The target was a putative acetyltransferase from Gammaproteobacteria.

Target sequence: MYLLTNDEMAFGFIVGVGNTANRNKHCMSLVIGLLQAVTGQGFGKELVNKLEGWAISHGYSRLELTVMQHNERAKRLYESCGFEVEGLKRHSLVVDGEYVNELYMSKLLTA

Starting nanobody, numbered sequentially along the chain: DVQLVESGGGLVQPGGSLRLSCAASESIAGSNFMAWYRQGPGEQRELVAVIFSNGHELYADSVKGRFTISRDNAKNMVYLLMSNLRPEDTAVYYCNREDLYPWGQGTQVTVSS

This is the structural model for those sequences.
């Protein structure tokens, strides 16, 4: 597990989780925890861009994440960073007693 | 529906220690991380510490070296061991995962002489 965080952790964090197998060591999964109070101020985009730069310099060529289907703010953030939706992860969560879908999103990196 | 109950807060003198507990009503073993947050008087809620499913830990700079986060997946518990407490640590403390679960009532920590 490879971890990258920012100096402004009080507002949230971004972490890249790498892989060790030859077949998927080029992929990094993102774990992102942003507090709602800081959304819409460009902070999230700065975190994603910083992690992307690190990933490129360390030989990664694909970033991937999941996001709740109805989280439009997060989806727009990732799209603004060049992520694309790749699929629907059906009923992957239970929130307040109801099934919730997630979107698979990814970005292919160019060195 | 995961319910989170924070406990272990209280009044403590500067330099003292407290251990906070967070009890989850359902398994949290599937969560890729759990975190402690805090909200001081008139302040926005802020991230304090994160523990990942692989055991790695992250800390806000203001608490590094003083706080330790841990989890017990078998008991559905998350803990925050707080040492060398300062007046600026006074806040209501909450556990969660990025607003994934409903917020609990939190546990008040007051550091005052």
């Amino acid at each position: 597990m490879y971890l990258l965080t920012n100096d402004e952790m009080a507002f949230g964090f971004i972490v890249g989780v790498g892989n060790t197998a030859n077949r998927n060591k080029h992929c990094m999964s993102l774990v992102i925890g942003l507090l709602q109070a800081v959304t819409g101020q460009g902070f999230g985009k700065e975190l994603v861009n910083k992690l992307e730069g690190w990933a490129i310099s360390h030989g990664y060529s694909r970033l991937e994440l999941t996001v709740m289907q109805h989280n439009e703010r997060a989806k727009r953030l990732y799209e603004s960073c060049g992520f694309e939706v790749e699929g629907l992860k059906r009923h992957s969560l239970v929130v307040d007693g109801e099934y919730v879908n997630e979107l698979y999103m990814s970005k292919l990196l160019t060195a | 529906d995961v319910q989170l109950v924070e406990s272990g807060g209280g009044l403590v003198q500067p330099g003292g220690s407290l251990r906070l507990s967070c009890a989850a009503s359902e398994s949290i073993a599937g969560s890729n991380f759990m975190a402690w947050y805090r909200q001081g008087p008139g302040e926005q809620r802020e991230l304090v510490a994160v523990i990942f499913s692989n055991g790695h830990e992250l800390y806000a700079d203001s608490v590094k070296g003083r706080f330790t986060i841990s989890r017990d997946n078998a008991k559905n518990m998350v803990y925050l061991l707080m040492s060398n407490l300062r007046p600026e640590d006074t806040a209501v403390y909450y556990c969660n995962r990025e607003d994934l679960y409903p917020w609990g009532q939190g546990t008040q920590v007051t550091v005052s002489s």

All structures, and all verdicts on whether a change helped, hurt or left binding alone, came from computation rather than measurement.

## Candidate 1: positions 52 and 98

The first candidate combined F52->Y in the binder's CDR2 with E98->N in CDR3. F52 had rested on target M1, F13 and V15, and E98 on target G33. By the model, this candidate was less likely to bind than the starting design, and it was set aside. It had no reliable bound position from which to read contacts. A hydroxyl may have been unwelcome among those nonpolar side chains, but the CDR3 change could equally have been responsible.

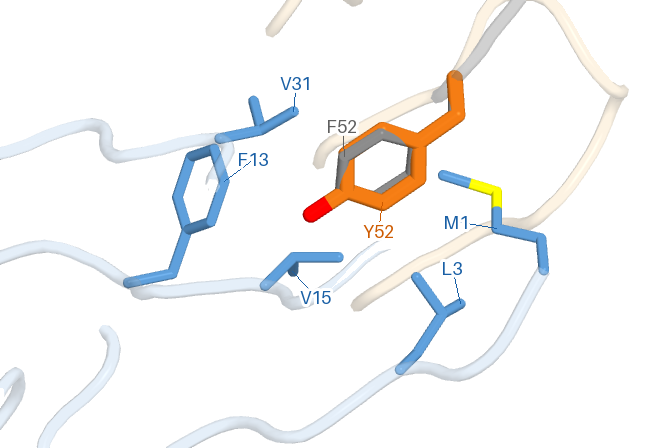
F52->Y overlaid on the earlier pose, with the old side chain gray, the new one orange, and target M1, L3, F13, V15 and V31 blue. Throughout, dashed lines are the polar contacts of just the one model drawn; the text counts only contacts that most of the models share.

## Candidate 2: positions 33 and 99

F33->I in CDR1 came with D99->S in CDR3. The ring of F33 had lain against target F13 and V31, while D99 only grazed target Q36. Predicted binding was weaker, so the starting design stayed. The model could not place this candidate with confidence. Possibly a branched isoleucine could not cover the surface that the flat ring had covered.

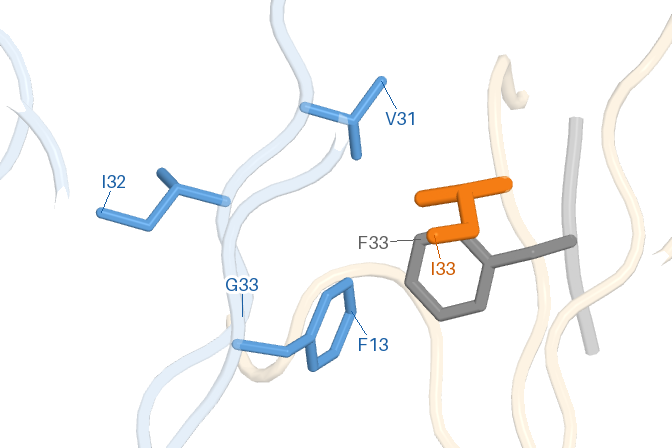
F33->I beside target F13, V31, I32 and G33.

## Candidate 3: positions 50 and 56

Two CDR2 side chains grew, through V50->L and H56->W. V50 had touched target F13, and H56 had no consistent partner. The pair was predicted to bind more weakly than the start and was dropped. No convincing complex emerged, so crowding near target F13 was only a possible explanation.

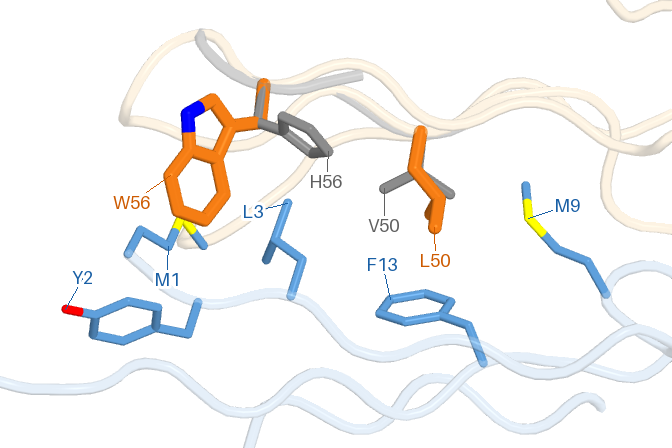
H56->W and V50->L overlaid on the earlier pose, with target M1, Y2, L3, M9 and F13.

## Candidate 4: position 32

N32->K put a long, positively charged side chain in CDR1, where the asparagine had just brushed target V31. This candidate was predicted to bind more tightly and became the best design so far.

K32 lay along target V31, hydrogen-bonded to the side chain and backbone of target T66, and formed a salt bridge with target E102. Binder E98 meanwhile lost its contact with target G33. Lysine probably suited the site because its hydrocarbon stem could cover a nonpolar residue while its amino group reached polar partners too distant for asparagine.

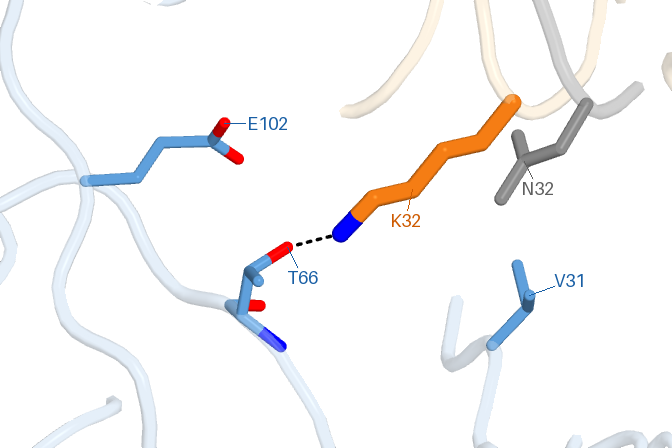
N32->K with target V31, T66 and E102.

## Candidate 5: positions 54 and 99

With K32 carried forward, N54->D added a negative charge to CDR2 and D99->V removed one from CDR3. The old residues had made only faint contact, N54 with target M1 and D99 with target N71. The model rated the result much less likely to bind, and neither change was kept. Its position on the target was uncertain. A carboxylate near nonpolar target M1 may have been costly, although its effect could not be separated from the loss of D99.

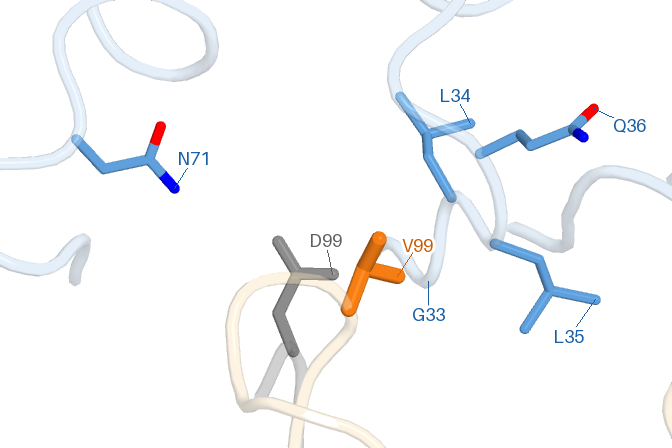
D99->V near target G33, L34, L35, Q36 and N71.

## Candidate 6: positions 58 and 59

L58->F and Y59->T altered neighbors in CDR2. L58 had nestled against target T5, M9 and F13, while Y59 skimmed target M9. Predicted binding fell sharply, and the K32 design stood. No dependable pose was found. One reading was that a rigid ring fitted poorly into the space that leucine had filled.

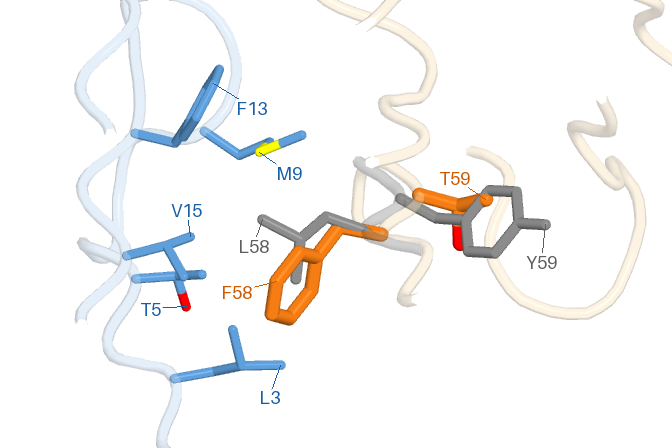
L58->F and Y59->T overlaid on the earlier pose, with target L3, T5, M9, F13 and V15.

## Candidate 7: positions 54 and 58

This candidate paired N54->L with L58->Q, both in CDR2. N54 had sat at the edge of target M1, and L58 against target T5, M9 and F13. It was less likely to bind, by the model, than the best design so far and was discarded. Again there was no trustworthy complex to inspect. Both a ring and a polar amide at 58 had now accompanied a loss, suggesting a preference for leucine, though neither was tested alone.

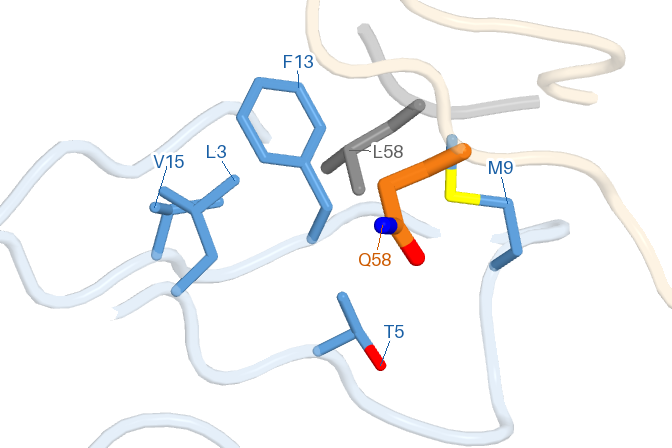
L58->Q among target L3, T5, M9, F13 and V15.

## Candidate 8: positions 56 and 101

H56->F in CDR2 was joined by Y101->E in CDR3. In the best design so far, H56 leaned on target M1 and L3, whereas Y101 had no lasting contact. The candidate was predicted to bind far more weakly and went no further. It could not be positioned reliably, and the known contacts did not explain so large a drop.

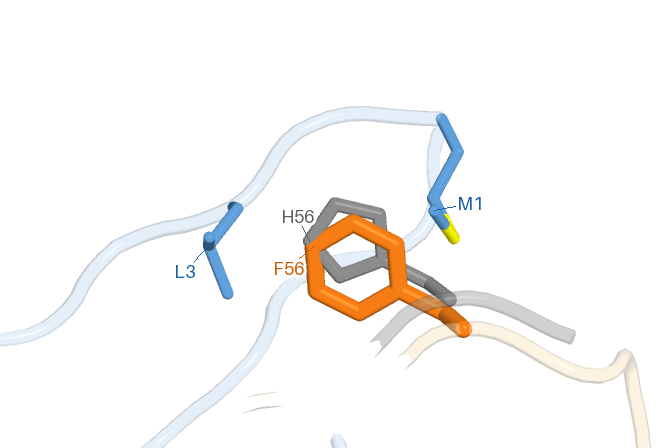
H56->F next to target M1 and L3.

## Candidate 9: positions 33 and 52

F33->Y added a hydroxyl in CDR1, and F52->L removed a ring from CDR2. Both phenylalanines had touched target F13 and V31, with F52 also reaching target V15. Together the changes made the nanobody more likely to bind, by the model, and they joined K32 in the best design so far.

Y33 kept the old partners and added target G33, while L52 met target Y2 and V15. Tyrosine may have extended the ring's coverage of the target's strands while leucine preserved a nonpolar contact with less bulk. Neither could be credited separately.

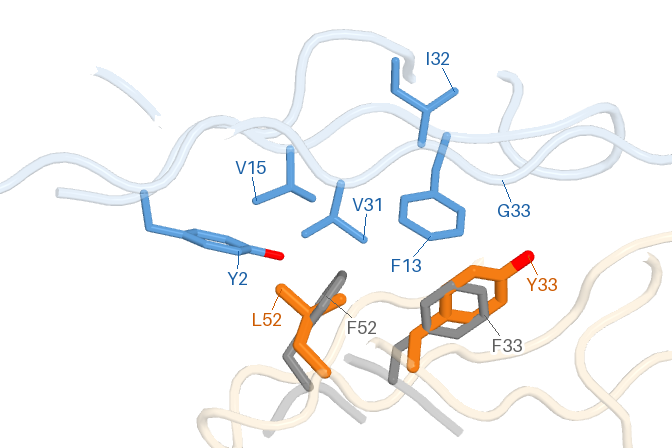
F52->L and F33->Y with target Y2, F13, V15, V31 and G33.

## Candidate 10: positions 50 and 56

The next CDR2 changes were V50->F and H56->M. V50 had been in contact with target F13, and H56 by now with target Y2. Much weaker binding was predicted, so both were rejected.

F50 spread across target M9, F13 and V15, and M56 reached target M1. The binder also shifted, with its D99 replacing its L100 against target M68. The larger residue at 50 may have pushed the nanobody out of a better fit, which would agree with the earlier leucine result. A side chain could evidently gain partners while the design as a whole lost ground.

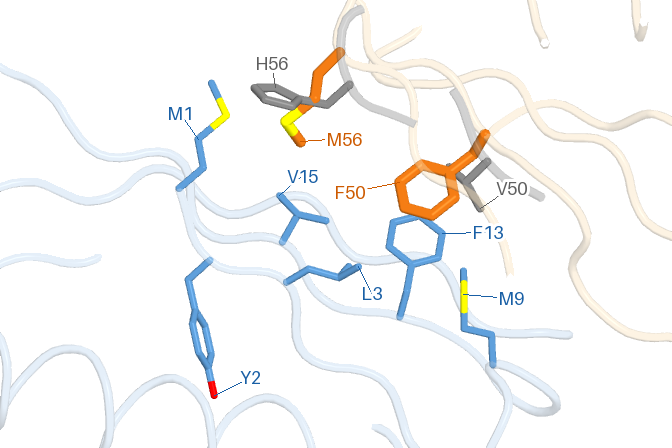
V50->F and H56->M with target M1, Y2, M9, F13 and V15.

## Candidate 11: position 30

G30->F placed a ring in CDR1 where glycine had only just reached target L93. Predicted binding was about the same, and the change was not adopted. F30 made the same marginal contact, so the added bulk apparently found little to rest on.

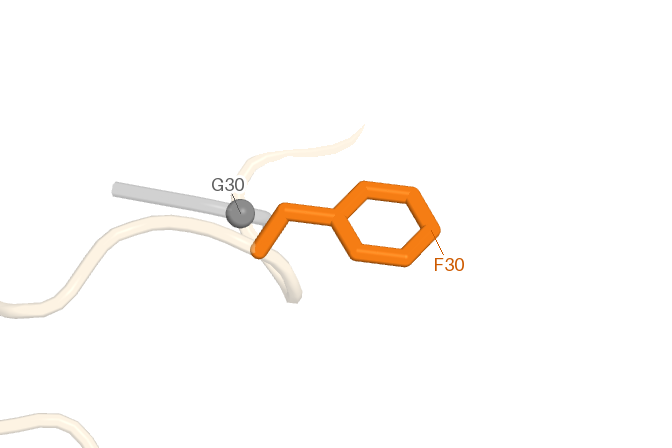
G30->F, with no target residue near enough to be drawn.

## Candidate 12: positions 54 and 59

N54->W and Y59->L were made together in CDR2. N54 had lightly touched target V17, and Y59 target M9. The model predicted tighter binding, making this the best design so far.

W54 settled against target M1 and V17, and binder H56 gained a contact with target L3. L59 remained on the fringe of target M9. The broad indole plausibly covered nonpolar surface that asparagine had left exposed, although a contribution from L59 could not be excluded.

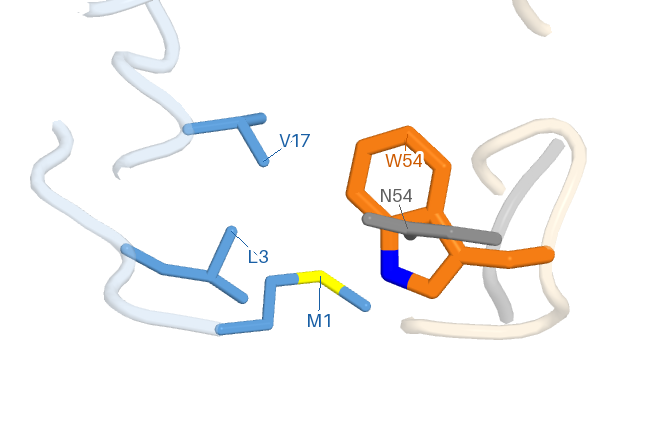
N54->W with target M1, L3 and V17.

## Candidate 13: positions 32 and 56

K32->F and H56->F introduced phenylalanines into CDR1 and CDR2. K32 had held hydrogen bonds to target T66 and a salt bridge to target E102, and H56 had rested on target L3. This candidate was far less likely to bind, by the model, and was abandoned.

F56 still met target L3, but F32 merely grazed target V31, and the lysine's polar bonds were gone. Binder D1, V2 and E26 also lost their interactions with target D96. Since lysine had helped on its own, its removal was the likelier cause.

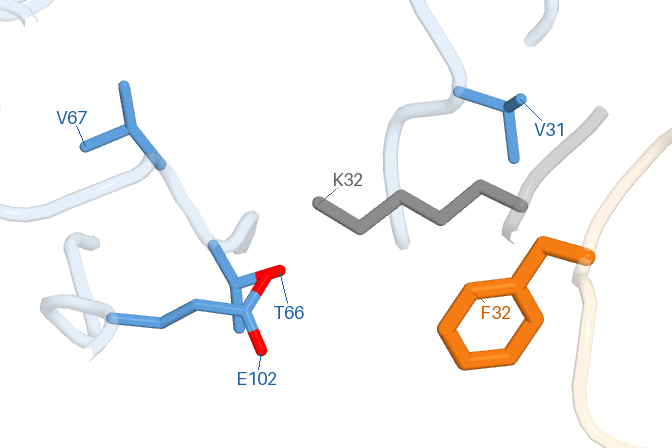
K32->F facing target V31, T66, V67 and E102.

## Candidate 14: positions 33 and 54

Y33->F in CDR1 and W54->N in CDR2 restored two starting residues. Y33 had covered target F13 and G33, and W54 target M1 and V17. The double reversion was predicted to bind more weakly, so Y33 and W54 stayed.

F33 touched target F13, V31 and G33, whereas N54 retained only target M1. Binder L52 also lost a contact it had acquired with target F13. Reduced coverage around target V17 was a reasonable explanation, but the hydroxyl at 33 may have mattered too.

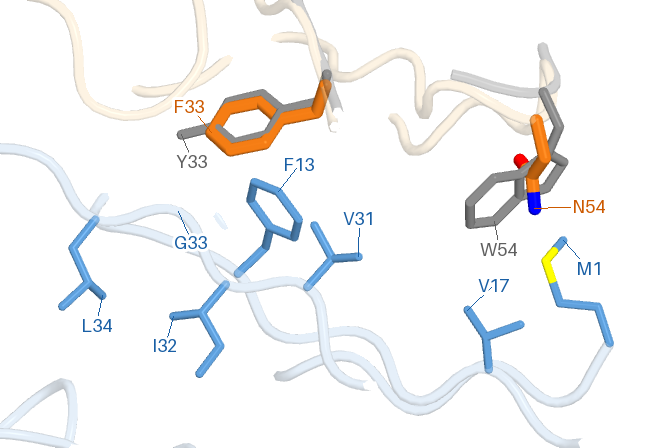
Y33->F and W54->N with target M1, F13, V17, V31 and G33.

## Candidate 15: position 31

S31->G removed a CDR1 side chain that had no regular partner on the target. By the model, binding was about as likely as before, and serine was retained. G31 brushed target L93 and binder W54 gained target V31, while binder K32 lost its salt bridge to target E102. Either these effects offset one another, or the salt bridge mattered less than the lysine's hydrogen bonds.

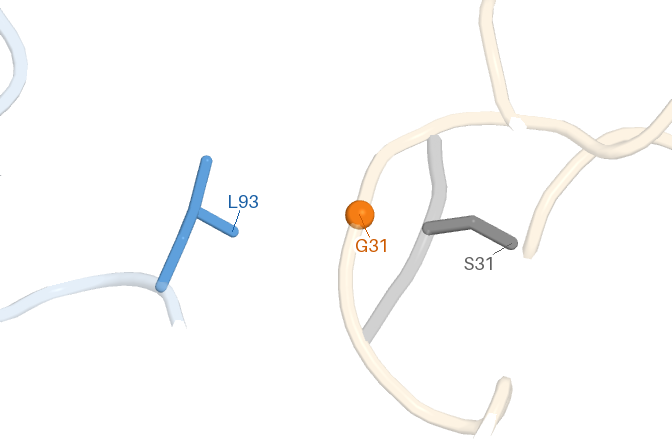
S31->G near target L93.

## Candidate 16: position 97

R97->M took a positive charge out of CDR3, where arginine had made glancing contact with target V94. The change left predicted binding essentially unaltered and was not carried forward. M97 had no persistent target contact, suggesting that this position contributed little directly.

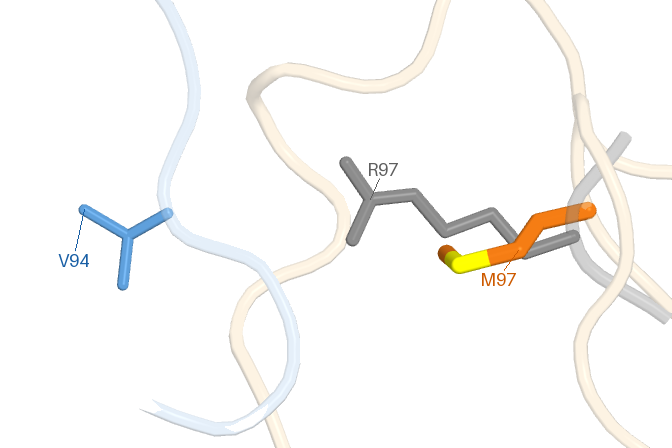
R97->M near target V94.

## Candidate 17: position 52

L52->E put a carboxylate in CDR2, where leucine had lain against target F13 and V15. The nanobody was predicted to bind much more weakly, and L52 remained. E52 scarcely reached target V15, and binder V2 lost its contact with target D96. This single change pointed to a need for nonpolar character at 52, probably because those target side chains offered a charge nothing in exchange for the water it would have to shed.

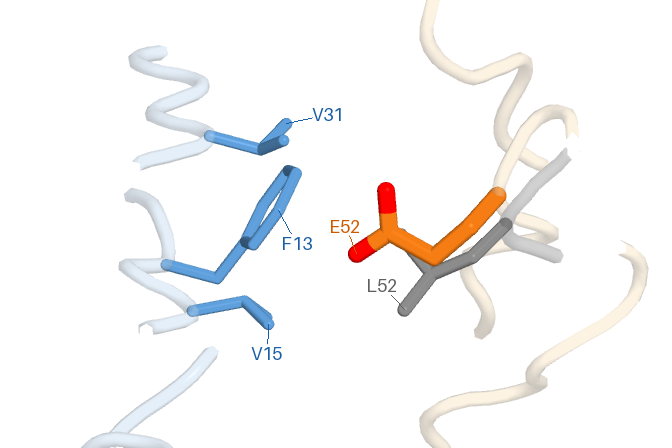
L52->E with target F13, V15 and V31.

## The final design and what the target favored

Candidate 12 was the best overall, carrying N32->K, F33->Y, F52->L, N54->W and Y59->L. By the model, it was far more likely to bind than the starting nanobody, although confidence in its interface was only moderate.

Final sequence: DVQLVESGGGLVQPGGSLRLSCAASESIAGSKYMAWYRQGPGEQRELVAVILSWGHELLADSVKGRFTISRDNAKNMVYLLMSNLRPEDTAVYYCNREDLYPWGQGTQVTVSS

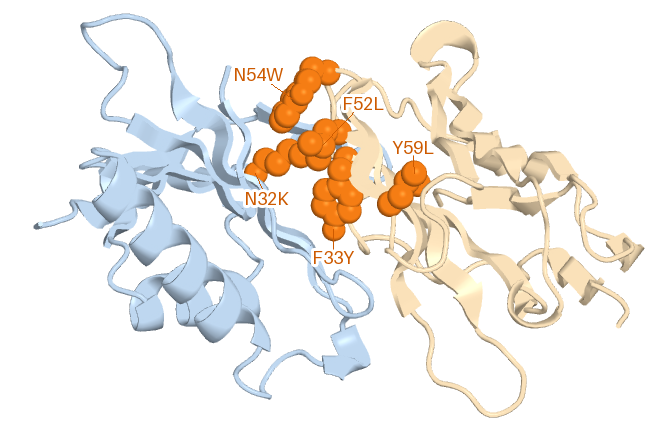
The whole final complex, with the target pale blue, the binder pale orange and the side chains that differ from the start as orange spheres.

The predictions favored a closely fitted nonpolar surface around target F13, supplied by binder Y33, L47, V50, L52 and L58. They leaned toward an aromatic ring at 33, a small nonpolar residue at 50, leucines at 52 and 58, and tryptophan at 54 to extend the cover over target M1 and V17. Most of these preferences came from paired changes and were therefore tentative. The clearest single gain was lysine at 32, long enough to reach target T66 and E102.

Other contacts were never tested by substitution. In the framework, binder L47 lay against target M9, A10 and G12 and shared a backbone hydrogen bond with A10, while binder E46 and Y37 met target A10 and L35, respectively. Binder D1, V2 and E26 hydrogen-bonded to the target's D96 loop, despite the nearby like charges, and binder L100 rested on target M68.

The predictions argued most directly against a negative charge at binder position 52. Less directly, they disfavored trading the lysine at 32 for a ring, losing the ring at 33, enlarging V50, or replacing H56, L58 or D99. The changes tried at 30, 31 and 97, which hardly reached the target, made little predicted difference.